User: The target is a STAS/SEC14 domain-containing protein from Alphaproteobacteria.

Target sequence: MNLRLQPVQVATGSDDGESRLVFHESFLVAVLVQLSDEHGPEAGKWFLEAGFGRVDDPNAPTFADLDEAQAWIVGQLA

Starting nanobody, numbered sequentially: QVQLQESGGGLVQAGGSLRLSCAASGRTDSINLMGWFRQAPGKEREFVAAVKWNGDTTYNADSVKGRFTISRDNAKNTVSLQMNSLKPEDTAVYYCAAFPKDEDINEVKVYWGQGTQVTVSS

Reply: All structures here are computed rather than measured, so every effect on binding is a prediction.

User: What does E107K do in the binder's CDR3?

Reply: It is expected to hurt. E107 hydrogen-bonds to and rests against target N2, while the lysine variant has no reliable placement. Reversing the charge near target R4 may be the cause.

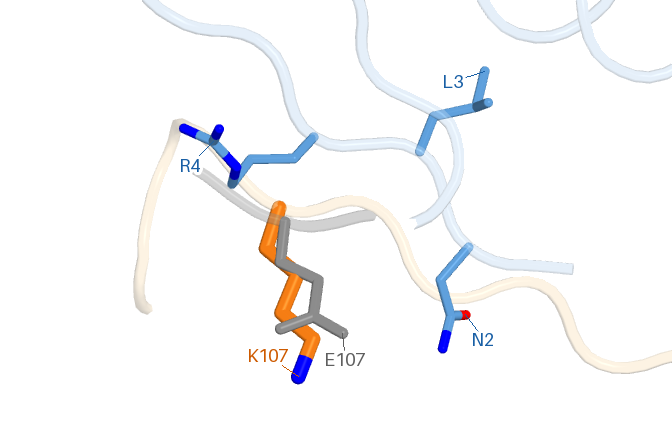
E107K beside target N2, L3 and R4, with the old side chain gray, the new one orange and target residues blue. Here and below, any dashes link polar atoms that lie close in one sampled model; the discussion ignores those that don't recur across predictions.

User: And E107N?

Reply: The predicted effect is negative too. Asparagine can hydrogen-bond, yet the binding position becomes uncertain. This suggests that glutamate's reach or charge matters beside target N2 and R4.

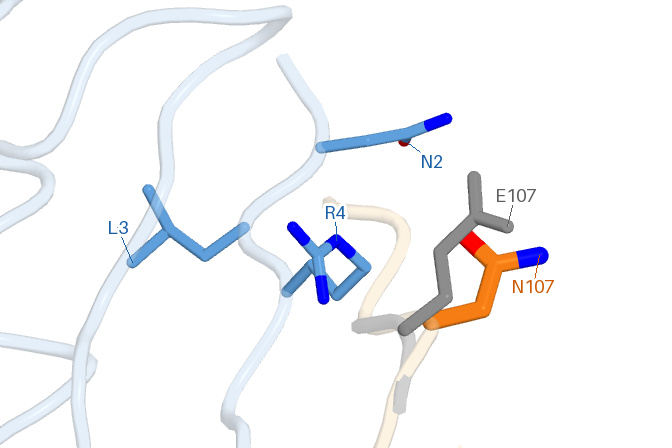
E107N near target N2, L3 and R4.

User: What about N32G in CDR1?

Reply: This change is expected to hurt. Glycine lacks the amide with which N32 can donate a hydrogen bond to target D67, and no dependable complex emerges.

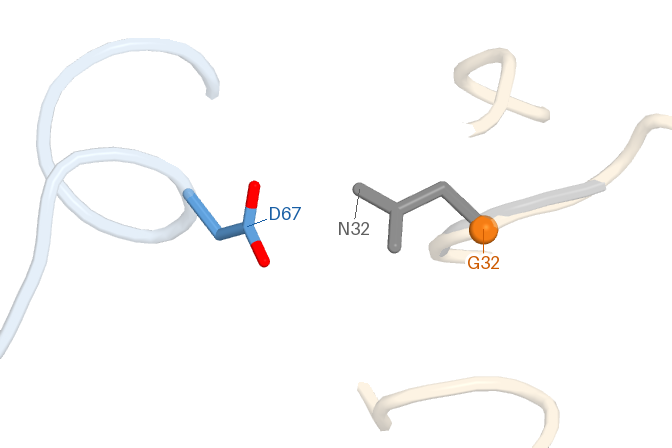
N32G beside target D67.

User: How does N106Y in CDR3 fare?

Reply: The predicted effect is positive, making this the best design so far. N106 lies against target R4, whereas tyrosine touches target L5 and P7 and forms a backbone hydrogen bond with L5. Binder V108 also gains contact with target Q70. The loop may be pairing further along the target's N-terminal strand.

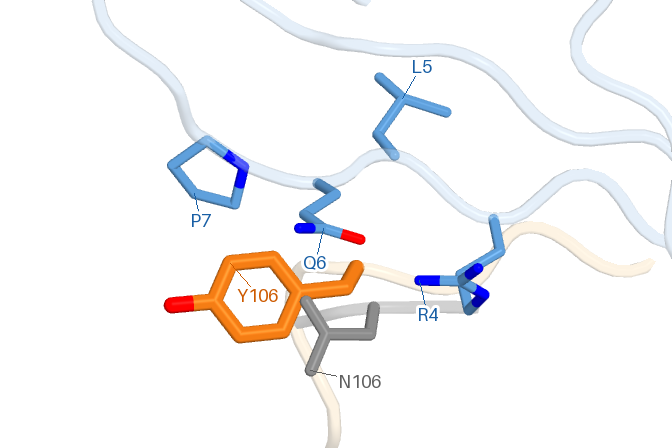
N106Y with target R4, L5, Q6 and P7.

User: Keeping Y106, what if Y59H and F99Y come together?

Reply: They are expected to hurt badly. In CDR2, Y59 hydrogen-bonds to target D65 and lies against A64, D65 and E68. In CDR3, F99 covers A71 and V74 on the target helix. The variant finds no convincing position. Histidine's shorter reach or a hydroxyl on that nonpolar patch could be responsible.

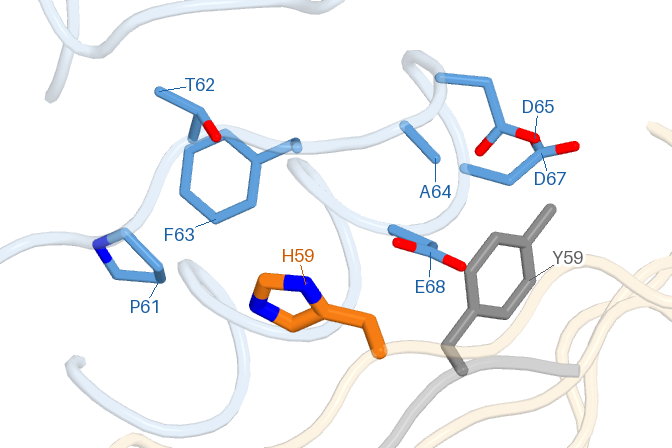
Y59H near target A64, D65, D67 and E68.

User: And K52Y with F99M?

Reply: The predicted effect is strongly negative, with no trustworthy placement. Tyrosine cannot replace the salt bridges from K52 in CDR2 to target D65 and D67. That is a plausible cause, but methionine also replaces the ring over target A71 and V74.

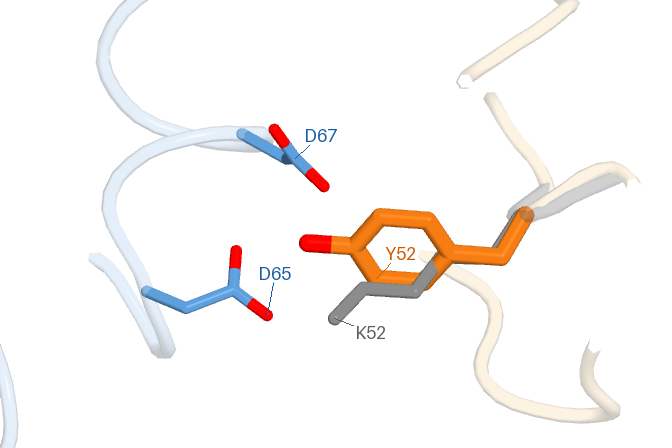
K52Y laid onto the earlier design's pose, beside target D65 and D67.

User: What happens with F99G plus Y106F?

Reply: This pair is expected to hurt greatly, and the complex is unresolved. Glycine leaves no side chain to cover target A71 and V74. Phenylalanine keeps the ring that meets target L5 and P7, so it seems the milder change, though this round cannot separate them.

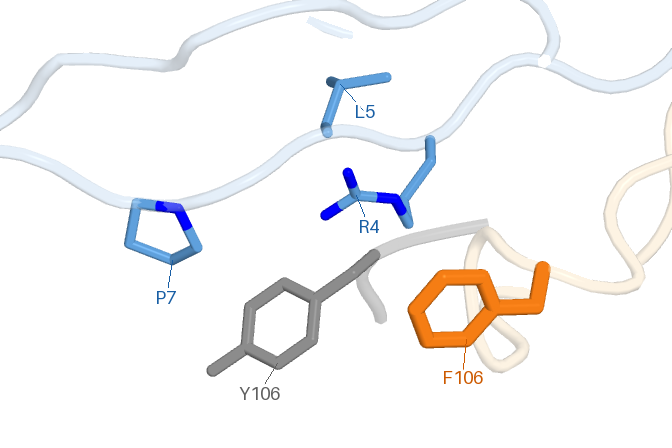
Y106F laid onto the earlier design's pose, near target R4, L5 and P7.

User: How about Y59K with Y106W?

Reply: A large negative effect is predicted, without a reliable binding position. Lysine might suit target D65 and E68 by charge, but it gives up tyrosine's flat ring and hydroxyl. Tryptophan adds bulk by target L5 and P7. Either could be at fault.

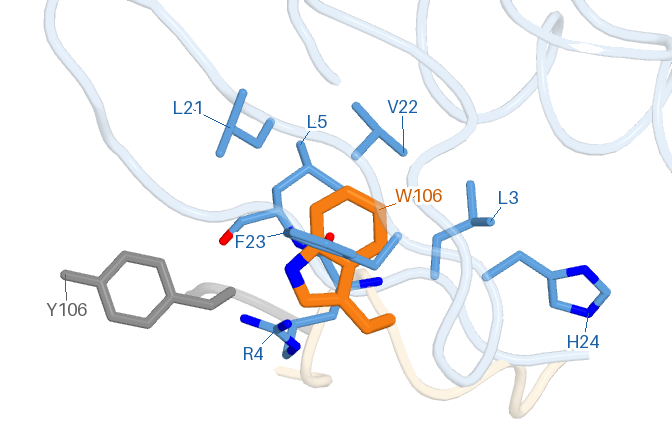
Y106W laid onto the earlier design's pose, near target L3 to L5 and L21 to H24.

User: What does V108T do in CDR3?

Reply: The predicted effect is neutral, so valine stays. Threonine, similar in shape, keeps the backbone hydrogen bond with target L3 and turns simple contact with target Q70 into a hydrogen bond. Binder Y106 loses touch with target P7, perhaps offsetting that.

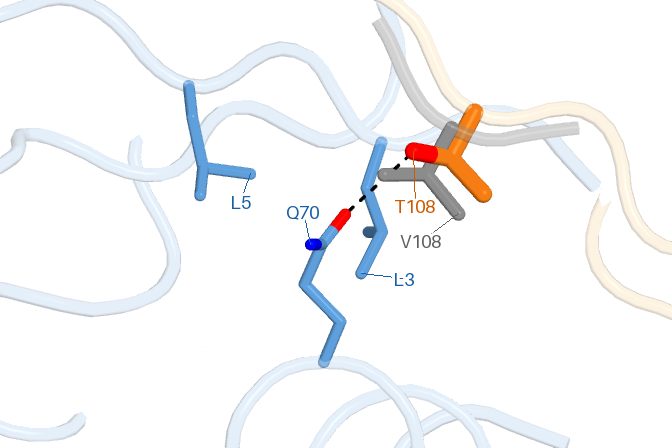
V108T with target L3, L5 and Q70.

User: And V108Y?

Reply: Tyrosine is expected to hurt, and the variant cannot be placed with confidence. Valine sits between target L3 on the strand and Q70 on the helix, a space probably too tight for a ring.

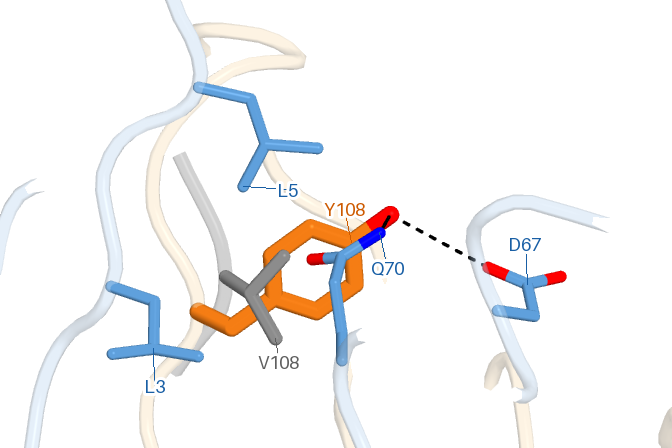
V108Y near target L3, L5, D67 and Q70.

User: What about Y106F alone?

Reply: No real difference is predicted, and Y106 stays. Phenylalanine keeps the backbone bond to target L5 and the contact with P7, while leaning on R4 instead of L5. The hydroxyl looks dispensable, which points to F99G as the main problem in the earlier pair.

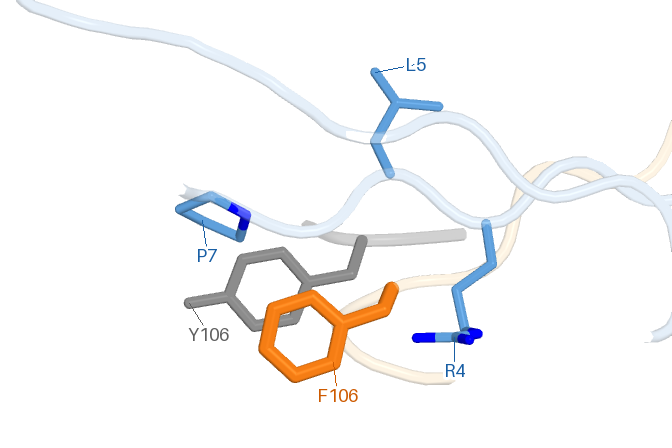
Y106F with target R4, L5 and P7.

User: How does K109S in CDR3 fare?

Reply: It is expected to help, and becomes the best design so far. Lysine only rests against target N2, while serine hydrogen-bonds to it. Binder F99 gains contact with target Q70 and binder V110 with target M1, though Y106 no longer lies against target L5. A short polar side chain may let this stretch settle closer.

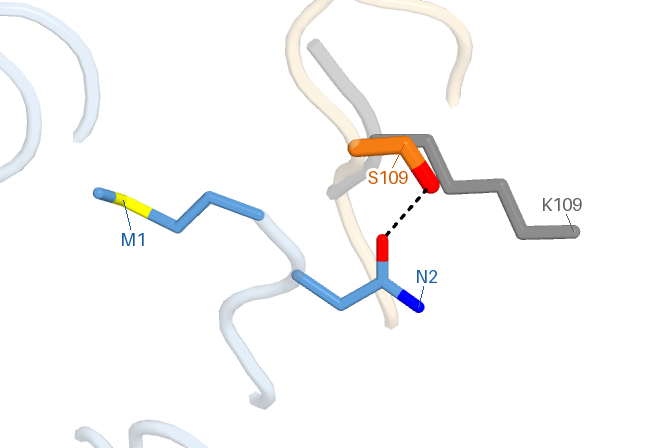
K109S beside target M1 and N2.

User: With S109 in place, what does V108T do?

Reply: Here the predicted effect is negative. Threonine again keeps the backbone bond to target L3 and hydrogen-bonds to Q70, but binder F99 loses its contact with Q70. The value of that hydrogen bond seems to depend on its neighbors.

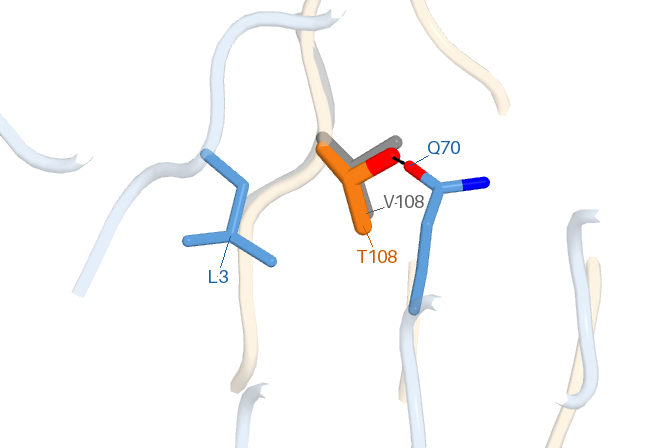
V108T with target L3 and Q70.

User: And F99L?

Reply: It is expected to neither help nor hurt, so F99 stays. Leucine keeps target A71 but gives up Q70 and V74. Framework W112 picks up target A78, and binder Y106 loses target P7. A smaller hydrophobic side chain apparently suffices here.

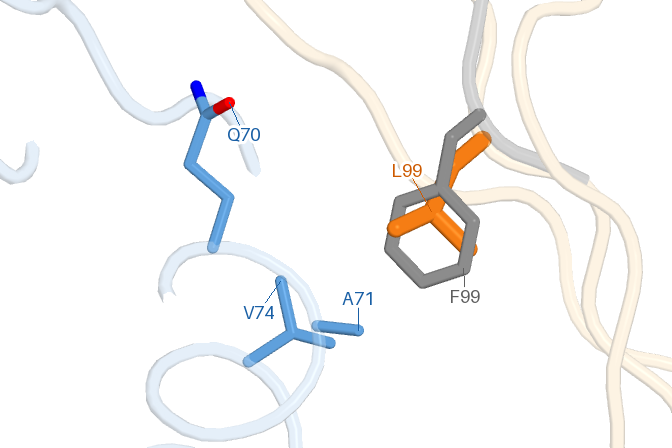
F99L facing target Q70, A71 and V74.

User: What about N32D?

Reply: The predicted effect is negative. The hydrogen bond to target D67 gives way to like charges side by side, which probably repel. Binder L33 loses contact with D67, and F99 with target Q70. New contacts, a salt bridge from binder D104 to target R4 and W112 against target A78, do not compensate.

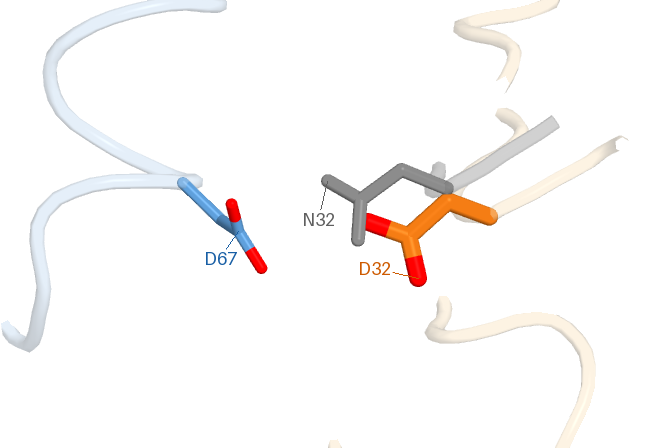
N32D beside target D67.

User: What if F99L comes with I105T in CDR3?

Reply: Together they are expected to help, giving a new best design so far. Leucine again keeps only target A71, and W112 gains target A78. I105 only grazes target R4, and threonine makes no lasting contact. Binder Y106 loses its backbone bond to target L5 and its contact with P7. Since F99L alone is neutral, I105T seems to contribute, alone or in combination, but the contacts do not explain how.

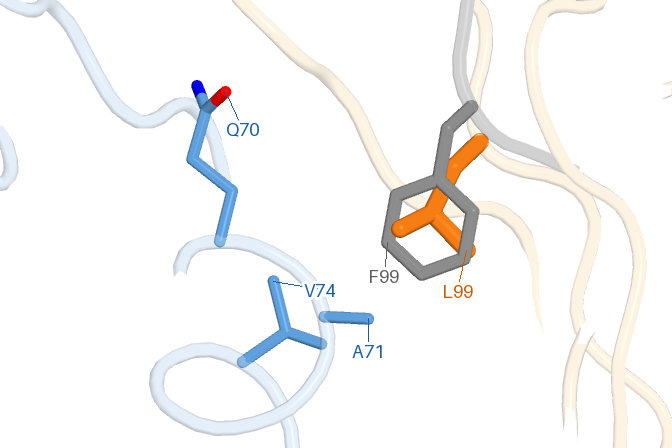
F99L, from the pair with I105T, facing target Q70, A71 and V74.

User: Building on that, how do L33I and V108S fare?

Reply: The predicted effect is strongly negative. In CDR1, isoleucine touches target D67 as leucine does. Serine, however, loses valine's backbone bond to target L3 and its contact with Q70, merely brushing M1. Binder Y59 gains contact with D67, but K101 loses a salt bridge to it and E107 leaves target R4. Disrupted strand pairing is a likely cause, though neither change is tested alone.

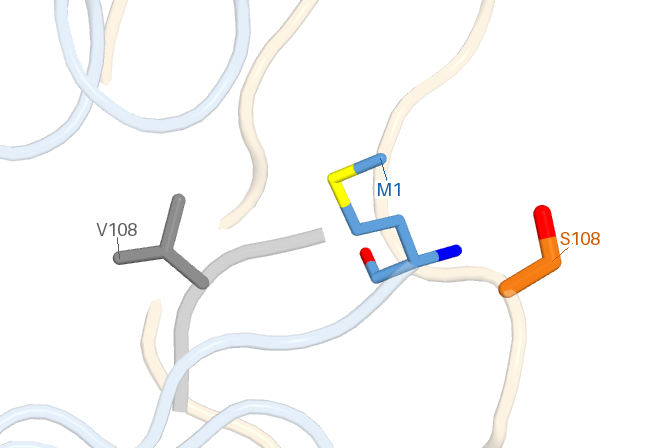
V108S near target M1, with the old binder laid onto the new pose.

User: And L33A with Y59F?

Reply: They are expected to hurt severely, leaving no credible placement. Alanine shortens the side chain resting on target D67, and phenylalanine lacks the hydroxyl for bonding to target D65. Either loss could unsettle this acidic patch of the interface.

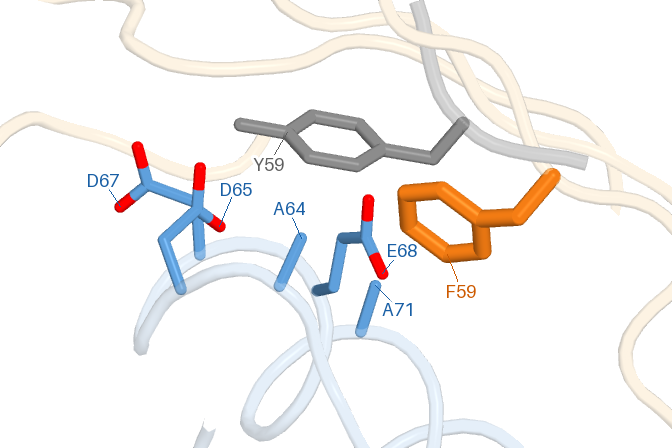
Y59F near target A64, D65, D67, E68 and A71.

User: What about Y106G with V108T?

Reply: The predicted effect is positive, and both changes are kept. By now Y106 only skims target L3, and glycine has no steady contact. Threonine retains the backbone bond to L3 and hydrogen-bonds to target Q70, while binder K101 loses its salt bridge to target D67. Glycine may free the loop to accommodate threonine, but neither change is isolated in this background.

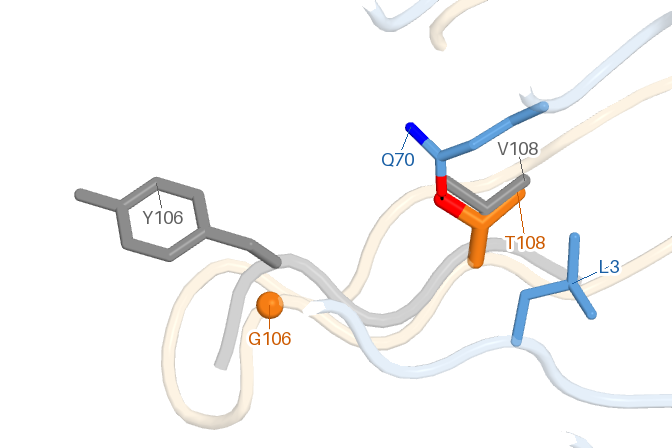
V108T and Y106G with target L3 and Q70.

User: Which design is best overall?

Reply: The one from that round, carrying F99L, I105T, N106G, V108T and K109S. It is predicted to bind far better than the start, with a confidently modeled interface.

Final sequence: QVQLQESGGGLVQAGGSLRLSCAASGRTDSINLMGWFRQAPGKEREFVAAVKWNGDTTYNADSVKGRFTISRDNAKNTVSLQMNSLKPEDTAVYYCAALPKDEDTGETSVYWGQGTQVTVSS

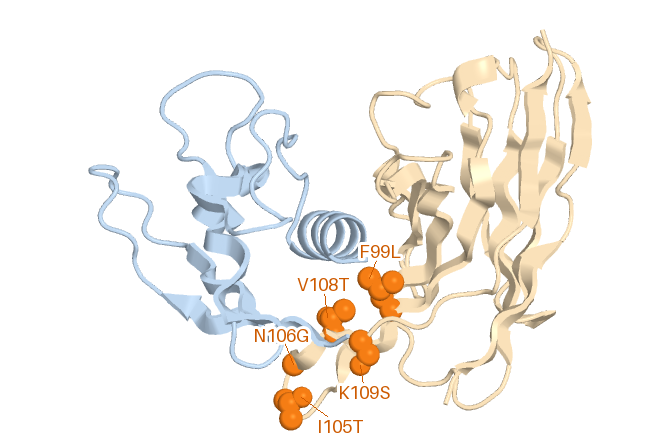
The whole final complex, with the target pale blue, the binder pale orange and side chains that differ from the start as orange spheres.

User: What does this target want from a binder?

Reply: The predictions favor a CDR3 that pairs with the target's N-terminal strand, through backbone bonds from binder 108 to L3 and from 110 to M1. They favor glutamate at 107, serine over lysine at 109, and a compact branched residue at 108, with valine or threonine preferred according to context. Tyrosine at 106 is expected to help early on, but the best design needs no steady contact from 105 or 106.

At the target's acidic D65, D67 and E68, they favor keeping the binder's N32 and Y59 as hydrogen-bond donors, K52 as a positive charge and L33 for packing, although the last three are only changed in pairs. The target's helix face from A71 to A78 suits leucine or phenylalanine at binder 99, alongside V110 and framework F37, R45, F47 and W112.

The predictions argue against aspartate or glycine at binder 32, lysine or asparagine at 107, a bulky ring at 108 and, less directly, serine at 108 or glycine at 99.